# Antibody Fv substitutions against an Acidobacteriota ACT domain protein

A phenylalanine on a strand of the target lies beneath side chains from both antibody chains, with a tyrosine, a proline and several glutamates on the surrounding loops. The target is an ACT domain-containing protein from an Acidobacteriota bacterium, and the binder is an antibody Fv. All structures and binding effects here are computed rather than measured.

Target sequence: MAIMKQITVFLENVPGRLATLCNTLEERGVNLQAMTTSETSEYGVVRMIVDDVDAATEALKQVELPFSIVDVLGVEFPDKPGALGKVTLQLANAGVNVDYAYITVASDSGNALGVFKVADPPKAEAILLSASSEDQ

Starting Fv: VH: EVQLLESGPGLVKPSQTLSLTCTVSGGSISRDNFDWSWIRQHPGKGLEWIGYIDYKGSTSYNPSLKSRVAMSVDTSKNQFSLTLSSVTAADTAVYYCARPWRVLHAVNIWGQGTLVTVSS VL: DIQMTQSPSSLSASVGDRVTIACRASQSVEDLLNWYQQKPGKAPKLLIYAAEYLQSGVPSRFSGSGSGTDFTLTISSVRPEDFATYFCQQTKDEPFTFGQGTKVDIK

Structure prediction before any mutation:
């Protein structure tokens, strides 16, 4: 469980913008560890976890795309039925609102990585650590 | 590093045409992810959006100024320009050229601003 | 035109204070709301766009929140370099209108 940095990029709703973003990162050797996209009527939002945040932000500055760095909560859990539900229930029981979440497979270790946007990632982390101790 | 610099007369007489040019350095004006904007700030008051132009010459203007305003772009000089006709004392302001992202329209680069005074 | 109203028009704060500034739109602008900082004699500087997202290089003590018509800029612990005037701007509908500004002064 860790506080991670998410890169949030804003793109026009026109064909090819996401492909250009991905090519820009690839050209600089940046690996995407997780990604999700969402869209409004006005623009698209790409949310990413990358292996090298400094390299990614330097690339984004050079091509001059609007981006922001956001602190998010990363939670590893077993890639098994019910594991995600248990994490989300622990957050709900502690009164932690989740603005959005996305999931990836971090490795072949059999673990999933959940990425959770919450108002106070350090506080949410402390709450989950407490709840895990109680369940064990 | 991209920079924007306004140039033009600082004093204009009433009823004349105010003309300003913005020179873009450290980057190209021919970018499809930006627009090129003019924004003014009246003395001791807030900011007023005048409009924008893209590098292909497509424009959008504040309706309150539309009958008096024109913008142009010269990609070979890496410049864009503003004219405002029939000026009055109410047009006295600091004029900023600006680069918003086309997405979100947030102004990520501002020129330093140039004061234009309309006075007899 | 969408009117943007900031409150307060001015405030005084001591270094280390939490400062909040409100911005209200006359109709929904969704999340298309930007915040700028302006020091005397200088051009505005982008702080926050899309209501909550920090521009690159902006310190994490700045945060934005809200959607629709009601927005807030917060400085969690004000520093000497934060004494400036702050403007909100909606970019939902043209003309893109600004709030009248909030001046933050040292107490």
């Amino acid at each position: 469980m860790a506080i991670m940095k998410q890169i949030t990029v804003f793109l026009e709703n026109v064909p090819g913008r996401l492909a250009t973003l991905c090519n820009t990162l690839e050209e600089r050797g940046v690996n995407l560890q997780a990604m999700t996209t969402s869209e409004t009527s006005e623009y698209g939002v790409v949310r990413m976890i990358v292996d090298d945040v400094d390299a990614a932000t330097e690339a984004l500055k050079q091509v001059e795309l609007p981006f922001s760095i956001v602190d998010v909560l990363g939670v590893e859990f077993p890639d098994k039925p019910g594991a995600l539900g248990k994490v989300t229930l622990q957050l709900a029981n502690a009164g932690v609102n989740v603005d959005y979440a996305y999931i990836t497979v971090a490795s072949d270790s059999g673990n999933a990585l959940g990425v959770f946007k919450v108002a106070d990632p350090p506080k949410a982390e402390a709450i989950l650590l407490s709840a895990s101790s109680e369940d064990q | 590093e991209v920079q924007l610099l306004e140039s033009g007369p600082g004093l204009v007489k009433p009823s004349q045409t105010l003309s300003l040019t913005c020179t873009v350095s450290g980057g190209s004006i021919s970018r499809d992810n930006f627009d090129w904007s003019w924004i003014r700030q009246h003395p001791g008051k807030g900011l007023e959006w005048i409009g924008y132009i893209d590098y292909k010459g497509s424009t959008s203007y504040n309706p309150s100024l539309k009958s008096r305003v024109a913008m142009s772009v010269d990609t070979s000089k890496n410049q864009f320009s503003l004219t405002l006709s029939s000026v009055t004392a109410a047009d006295t302001a600091v004029y900023y050229c600006a680069r918003p992202w086309r997405v979100l329209h947030a102004v990520n680069i501002w020129g330093q601003g140039t004061l234009v005074t309309v006075s007899s | 035109d969408i009117q943007m109203t900031q409150s307060p028009s001015s405030l005084s704060a001591s270094v280390g204070d939490r400062v909040t500034i409100a911005c209200r739109a006359s109709q929904s602008v969704e999340d298309l709301l930007n915040w700028y900082q302006q020091k005397p004699g200088k051009a505005p500087k982008l702080l926050i766009y899309a209501a909550e997202y920090l521009q690159s290089g902006v310190p994490s003590r700045f945060s934005g929140s809200g959607s629709g018509t009601d927005f807030t800029l917060t400085i969690s612990s004000v520093r000497p370099e934060d004494f400036a005037t702050y403007f909100c701007q909606q970019t939902k509908d043209e003309p893109f209108t600004f709030g009248q500004g909030t001046k933050v002064d040292i107490k």

Numbering runs sequentially along each chain. Binder residues carry VH or VL, and unlabelled residues belong to the target. Each mutant is compared with the parent, meaning the best design so far.

## VH aspartate 32 to threonine

VH Asp32, in CDR-H1, forms a salt bridge with Arg17. The threonine variant is predicted to behave like the parent, which is kept. Threonine makes no lasting target contact, and the VH Arg99 bridge to Glu64 also disappears, along with backbone hydrogen bonds at Val63 and Glu64. These links appear dispensable.

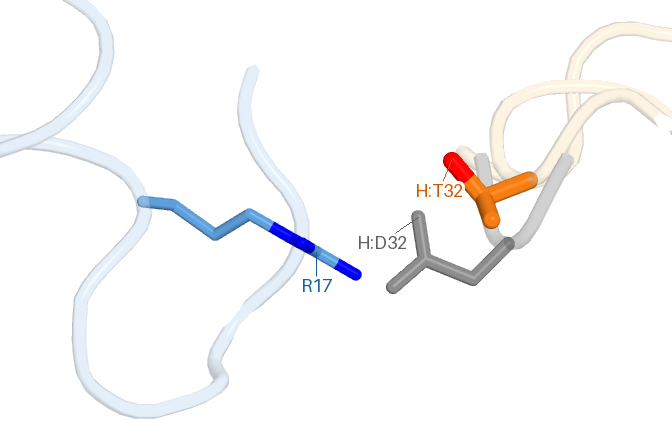
VH aspartate 32 to threonine near Arg17, with the old side chain gray, the new one orange and target residues blue. In every panel, a dashed line is a polar contact in that particular model; a bond that most other predictions lack is treated as absent in the text.

## VL aspartate 31 to valine

VL Asp31, in CDR-L1, hydrogen bonds to Tyr43. Per the model, valine probably leaves recognition intact, and the parent stays. Valine cannot make that bond and only grazes the ring, while VL Leu32 loses its packing against Glu42. The hydrogen bond seems to contribute little.

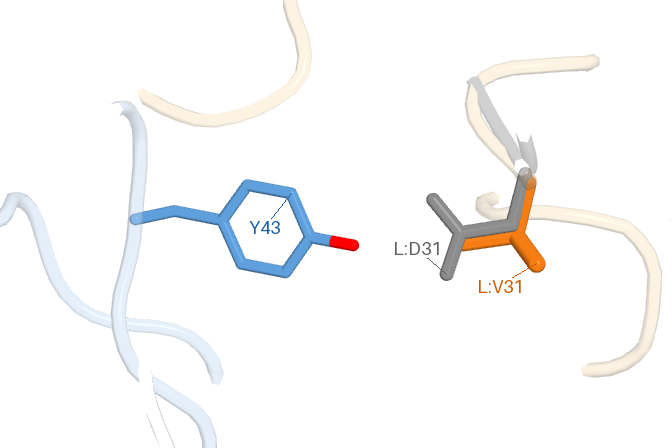
VL aspartate 31 to valine beside Tyr43.

## VL serine 56 to alanine

VL Ser56, in CDR-L2, just brushes Lys61. The predicted binding verdict on alanine is neutral, so serine remains. Alanine makes similarly faint contact with Phe67, suggesting a position too peripheral for the hydroxyl to matter.

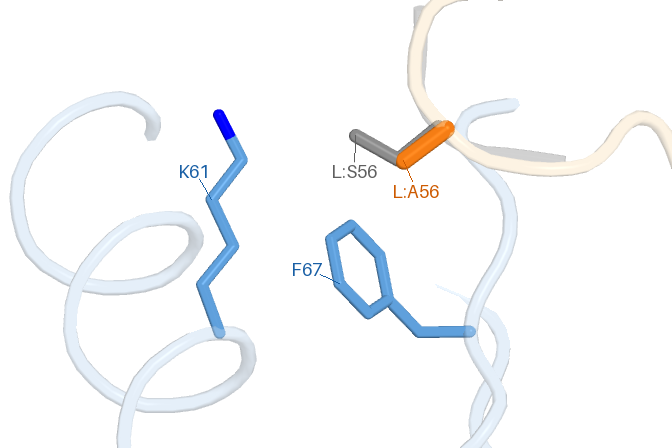
VL serine 56 to alanine, with Lys61 and Phe67.

## VL leucine 32 to methionine

VL Leu32, in CDR-L1, rests against Glu42 and Tyr43. The methionine mutant is modelled as an equivalent binder and is not carried forward. It covers the same residues, as might be expected of another hydrophobic side chain of similar size.

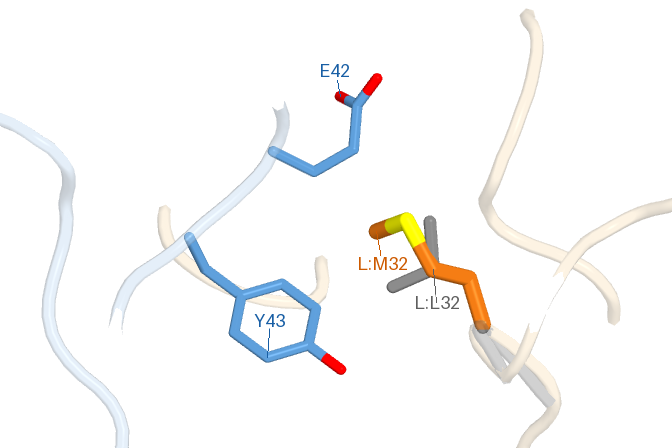
VL leucine 32 to methionine against Glu42 and Tyr43.

## VL leucine 32 to serine

This substitution puts a small polar residue in place of the leucine lying against Glu42 and Tyr43. The model indicates that it probably enhances recognition, and the mutant becomes the parent.

Serine hardly reaches either residue, but VH Leu104 gains packing against Pro66. The salt bridges from VH Asp32 and VH Arg99 go, as does the VH Arg31 hydrogen bond to the Val63 backbone. Removing hydrophobic bulk beside an acidic loop may let the Fv settle more comfortably.

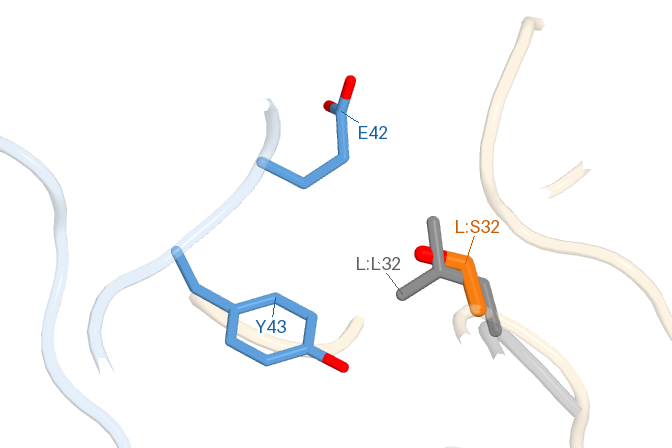
VL leucine 32 to serine next to Glu42 and Tyr43.

## VH leucine 104 to alanine

VH Leu104, in CDR-H3, packs against Phe10, Tyr43 and Pro66. For alanine, the computed verdict is unfavorable, and leucine is retained.

Alanine keeps only a glancing contact with Tyr43. VH Val103 loses Pro66, and VL Glu30 loses a hydrogen bond to Ser41. A methyl group is probably too short to fill the space among these rings, and the returning VH Asp32 and VH Arg99 salt bridges do not compensate.

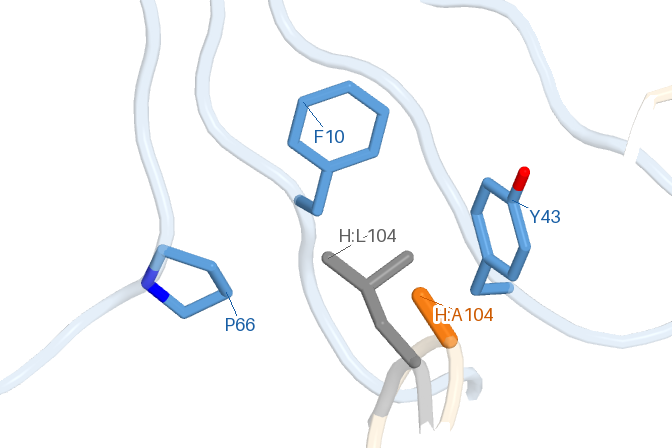
VH leucine 104 to alanine among Phe10, Tyr43 and Pro66.

## VH arginine 31 to leucine

VH Arg31, in CDR-H1, forms a salt bridge with Glu64. The leucine variant is predicted to be a compromised binder and is set aside. Leucine scarcely meets Glu64 and offers no charge to pair with it. VH Arg99 takes up a bridge to that glutamate, apparently an inadequate replacement.

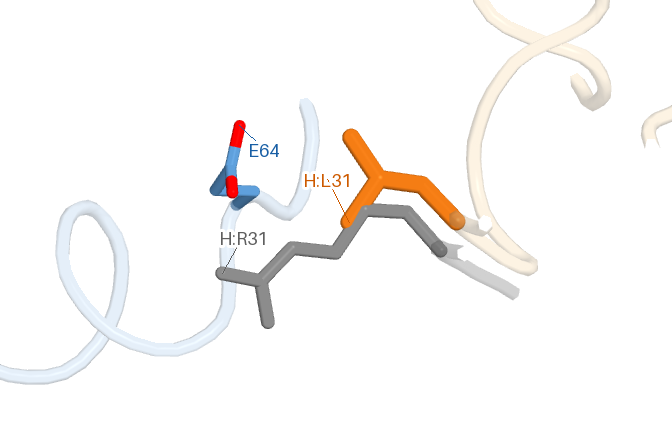
VH arginine 31 to leucine near Glu64.

## VH arginine 31 to phenylalanine

Here an aromatic ring replaces the same arginine that pairs with Glu64. According to the model, this probably impairs recognition, so arginine stays. The ring makes only marginal contact with Glu64, and the VH Asp32 and VH Arg99 bridges reappear. Both hydrophobic replacements fall short, which points to a need for positive charge.

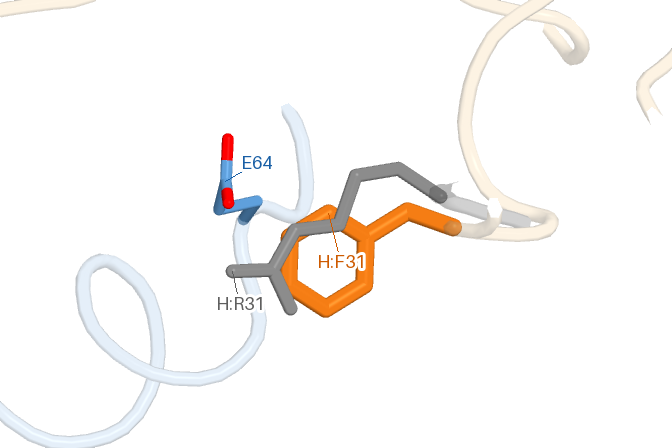
VH arginine 31 to phenylalanine near Glu64.

## VH phenylalanine 34 to leucine

VH Phe34, in CDR-H1, lies against Glu64. With leucine, the predicted binding verdict is favorable, and this mutant is the new parent.

Leucine preserves that packing, while VH Arg31 gains a hydrogen bond to the Gln62 backbone and VH Asn33 comes to rest on Leu65. The smaller side chain may let CDR-H1 fit more closely along this stretch of the target.

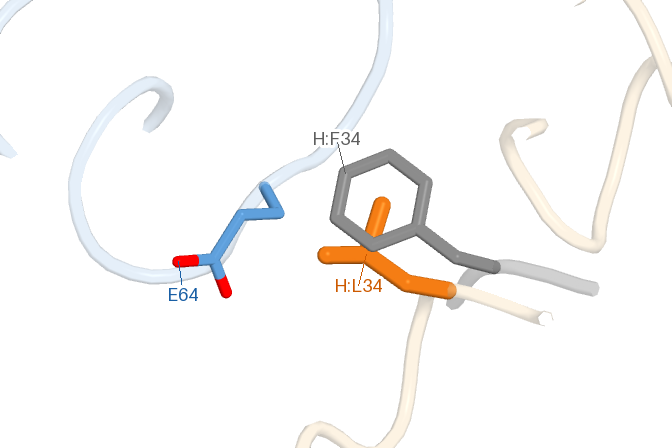
VH phenylalanine 34 to leucine against Glu64.

## VL serine 32 to leucine

This substitution restores the original leucine where VL Ser32 only skims Glu42 and Tyr43. The mutant is computed to be a weaker binder, and serine is kept.

Leucine packs against both residues again, and contacts form elsewhere, including the VL Asp31 hydrogen bond to Tyr43. However, VL Glu30 loses its hydrogen bonds to the backbone and side chain of Ser41. Bulk here may hold CDR-L1 away from that residue.

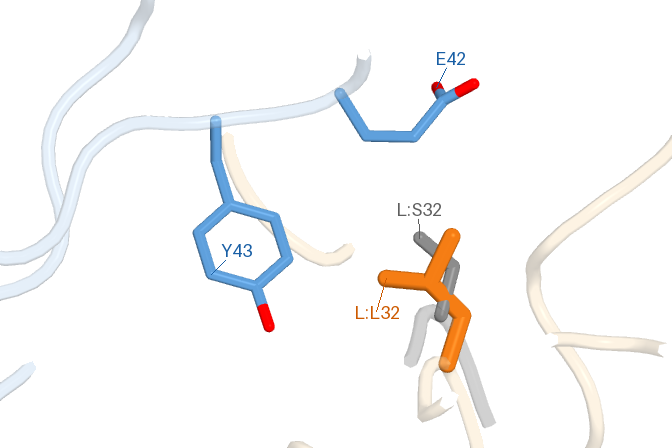
VL serine 32 to leucine beside Glu42 and Tyr43.

## VL lysine 92 to arginine

VL Lys92, in CDR-L3, packs against Glu42 and forms a salt bridge with it. Per the model, arginine probably leaves recognition unchanged, so lysine remains. Arginine keeps both interactions and adds a hydrogen bond to Ser41. Either long, positive side chain seems sufficient.

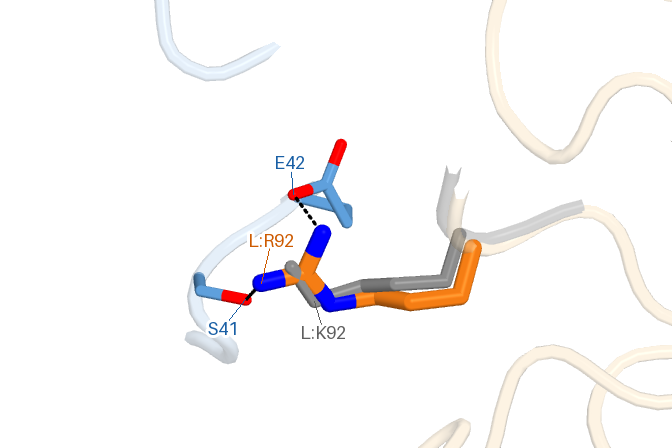
VL lysine 92 to arginine, with Ser41 and Glu42.

## VL aspartate 31 to serine

In the current parent, VL Asp31 makes only faint contact with Tyr43. The computed verdict on serine is neutral, and the parent stands. Serine is just as loosely engaged. Together with the valine mutant, this suggests a tolerant position.

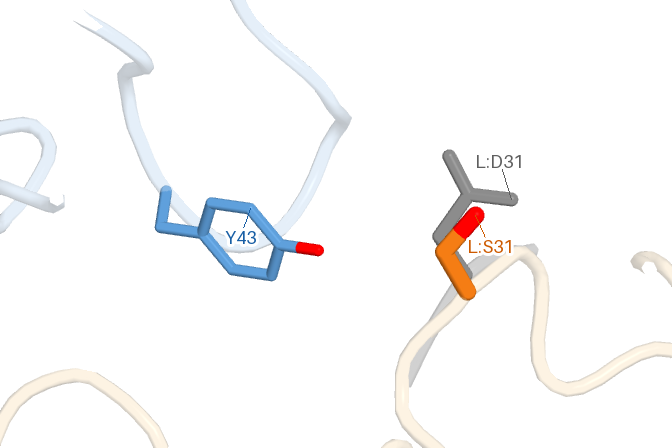
VL aspartate 31 to serine near Tyr43.

## VH asparagine 33 to aspartate

VH Asn33, in CDR-H1, hydrogen bonds to the Val63 backbone and packs against Leu65. The aspartate variant is predicted to be a severely compromised binder and is dropped.

Aspartate loses both contacts and only brushes Glu12 and Arg17. VH Arg31 lets go of the Gln62 backbone, and VH Leu34 leaves Glu64. Aspartate lacks the amide hydrogen bond donor and brings negative charge near Glu64, either of which could displace the loop.

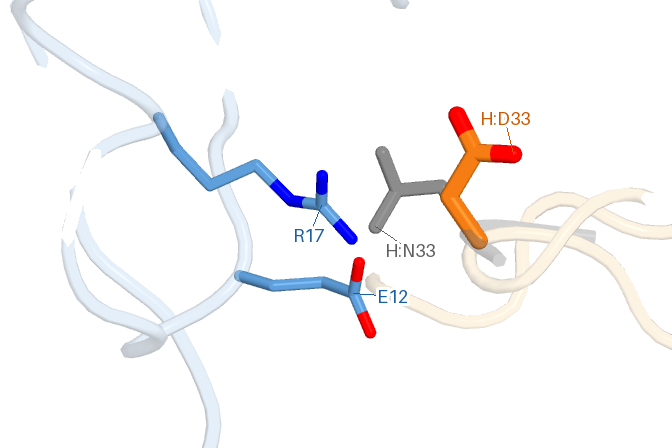
VH asparagine 33 to aspartate, with Glu12 and Arg17 drawn and the old binder laid onto the new pose.

## VH valine 103 to phenylalanine

VH Val103, in CDR-H3, nestles among Phe10, Leu11, Glu12 and Pro66. In the model, phenylalanine probably impairs recognition, and valine is retained.

The ring keeps these contacts and also reaches Tyr43. Yet VH Arg31 loses its bond to Gln62, and VH Asn33 leaves Val63 and Leu65 for the Glu64 backbone. The extra bulk may shift the Fv enough to spoil the fit of CDR-H1.

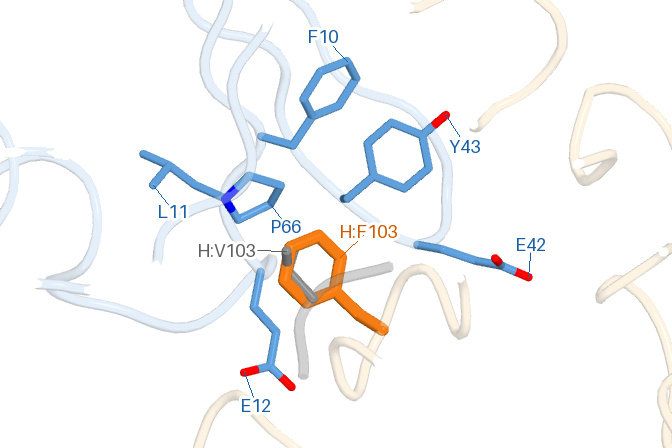
VH valine 103 to phenylalanine, with Phe10, Leu11, Glu12, Glu42, Tyr43 and Pro66.

## VH leucine 34 to proline

VH Leu34 packs against Glu64. For proline, the predicted verdict is strongly unfavorable, and leucine stays.

Proline has no stable target contact. VH Arg31 loses its salt bridge, VH Asn33 loses Val63 and Leu65, and VH Asp32 ends up near the like-charged Glu64. Proline's constrained backbone probably distorts CDR-H1, outweighing new salt bridges from VH Arg99 and VH Arg102.

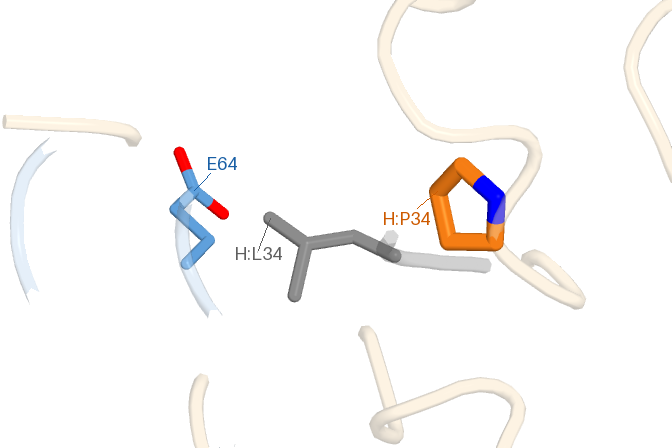
VH leucine 34 to proline near Glu64.

## The resulting Fv

The best design carries VL leucine 32 to serine and VH phenylalanine 34 to leucine. It is predicted to bind far better than the starting Fv, with a confidently modelled interface.

Final Fv: VH: EVQLLESGPGLVKPSQTLSLTCTVSGGSISRDNLDWSWIRQHPGKGLEWIGYIDYKGSTSYNPSLKSRVAMSVDTSKNQFSLTLSSVTAADTAVYYCARPWRVLHAVNIWGQGTLVTVSS VL: DIQMTQSPSSLSASVGDRVTIACRASQSVEDSLNWYQQKPGKAPKLLIYAAEYLQSGVPSRFSGSGSGTDFTLTISSVRPEDFATYFCQQTKDEPFTFGQGTKVDIK

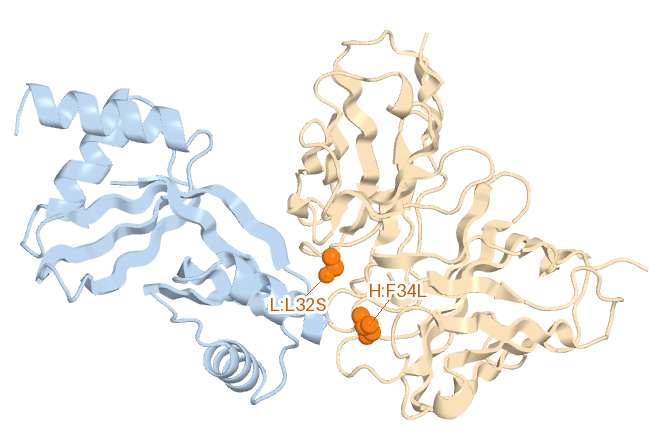
The whole final complex, with the target pale blue, the binder pale orange and side chains that differ from the start as orange spheres.

## What the target wants from a binder

The predictions favor aliphatic side chains over Phe10 and Pro66: a compact valine at VH 103 and a leucine at VH 104, which also reaches Tyr43. VL Tyr49, VL Ala50 and VL Tyr53 cover Phe10 too, although no mutant tests them.

Along Gln62 to Leu65, the preferred CDR-H1 has a positive arginine at VH 31, a neutral amide at VH 33 and leucine at VH 34. At the Ser41 to Tyr43 loop, the predictions favor a small serine at VL 32, with VL Glu30 bonded to Ser41, and accept lysine or arginine at VL 92 opposite Glu42. VL 31, VL 56 and VH 32 tolerate the substitutions tried.

The changes to avoid are hydrophobic replacements at VH 31, negative charge at VH 33, proline at VH 34, an aromatic ring at VH 103, truncation at VH 104 and hydrophobic bulk at VL 32. Added contacts alone are a poor guide, since several mutants gain salt bridges or packing and are still predicted to bind less well.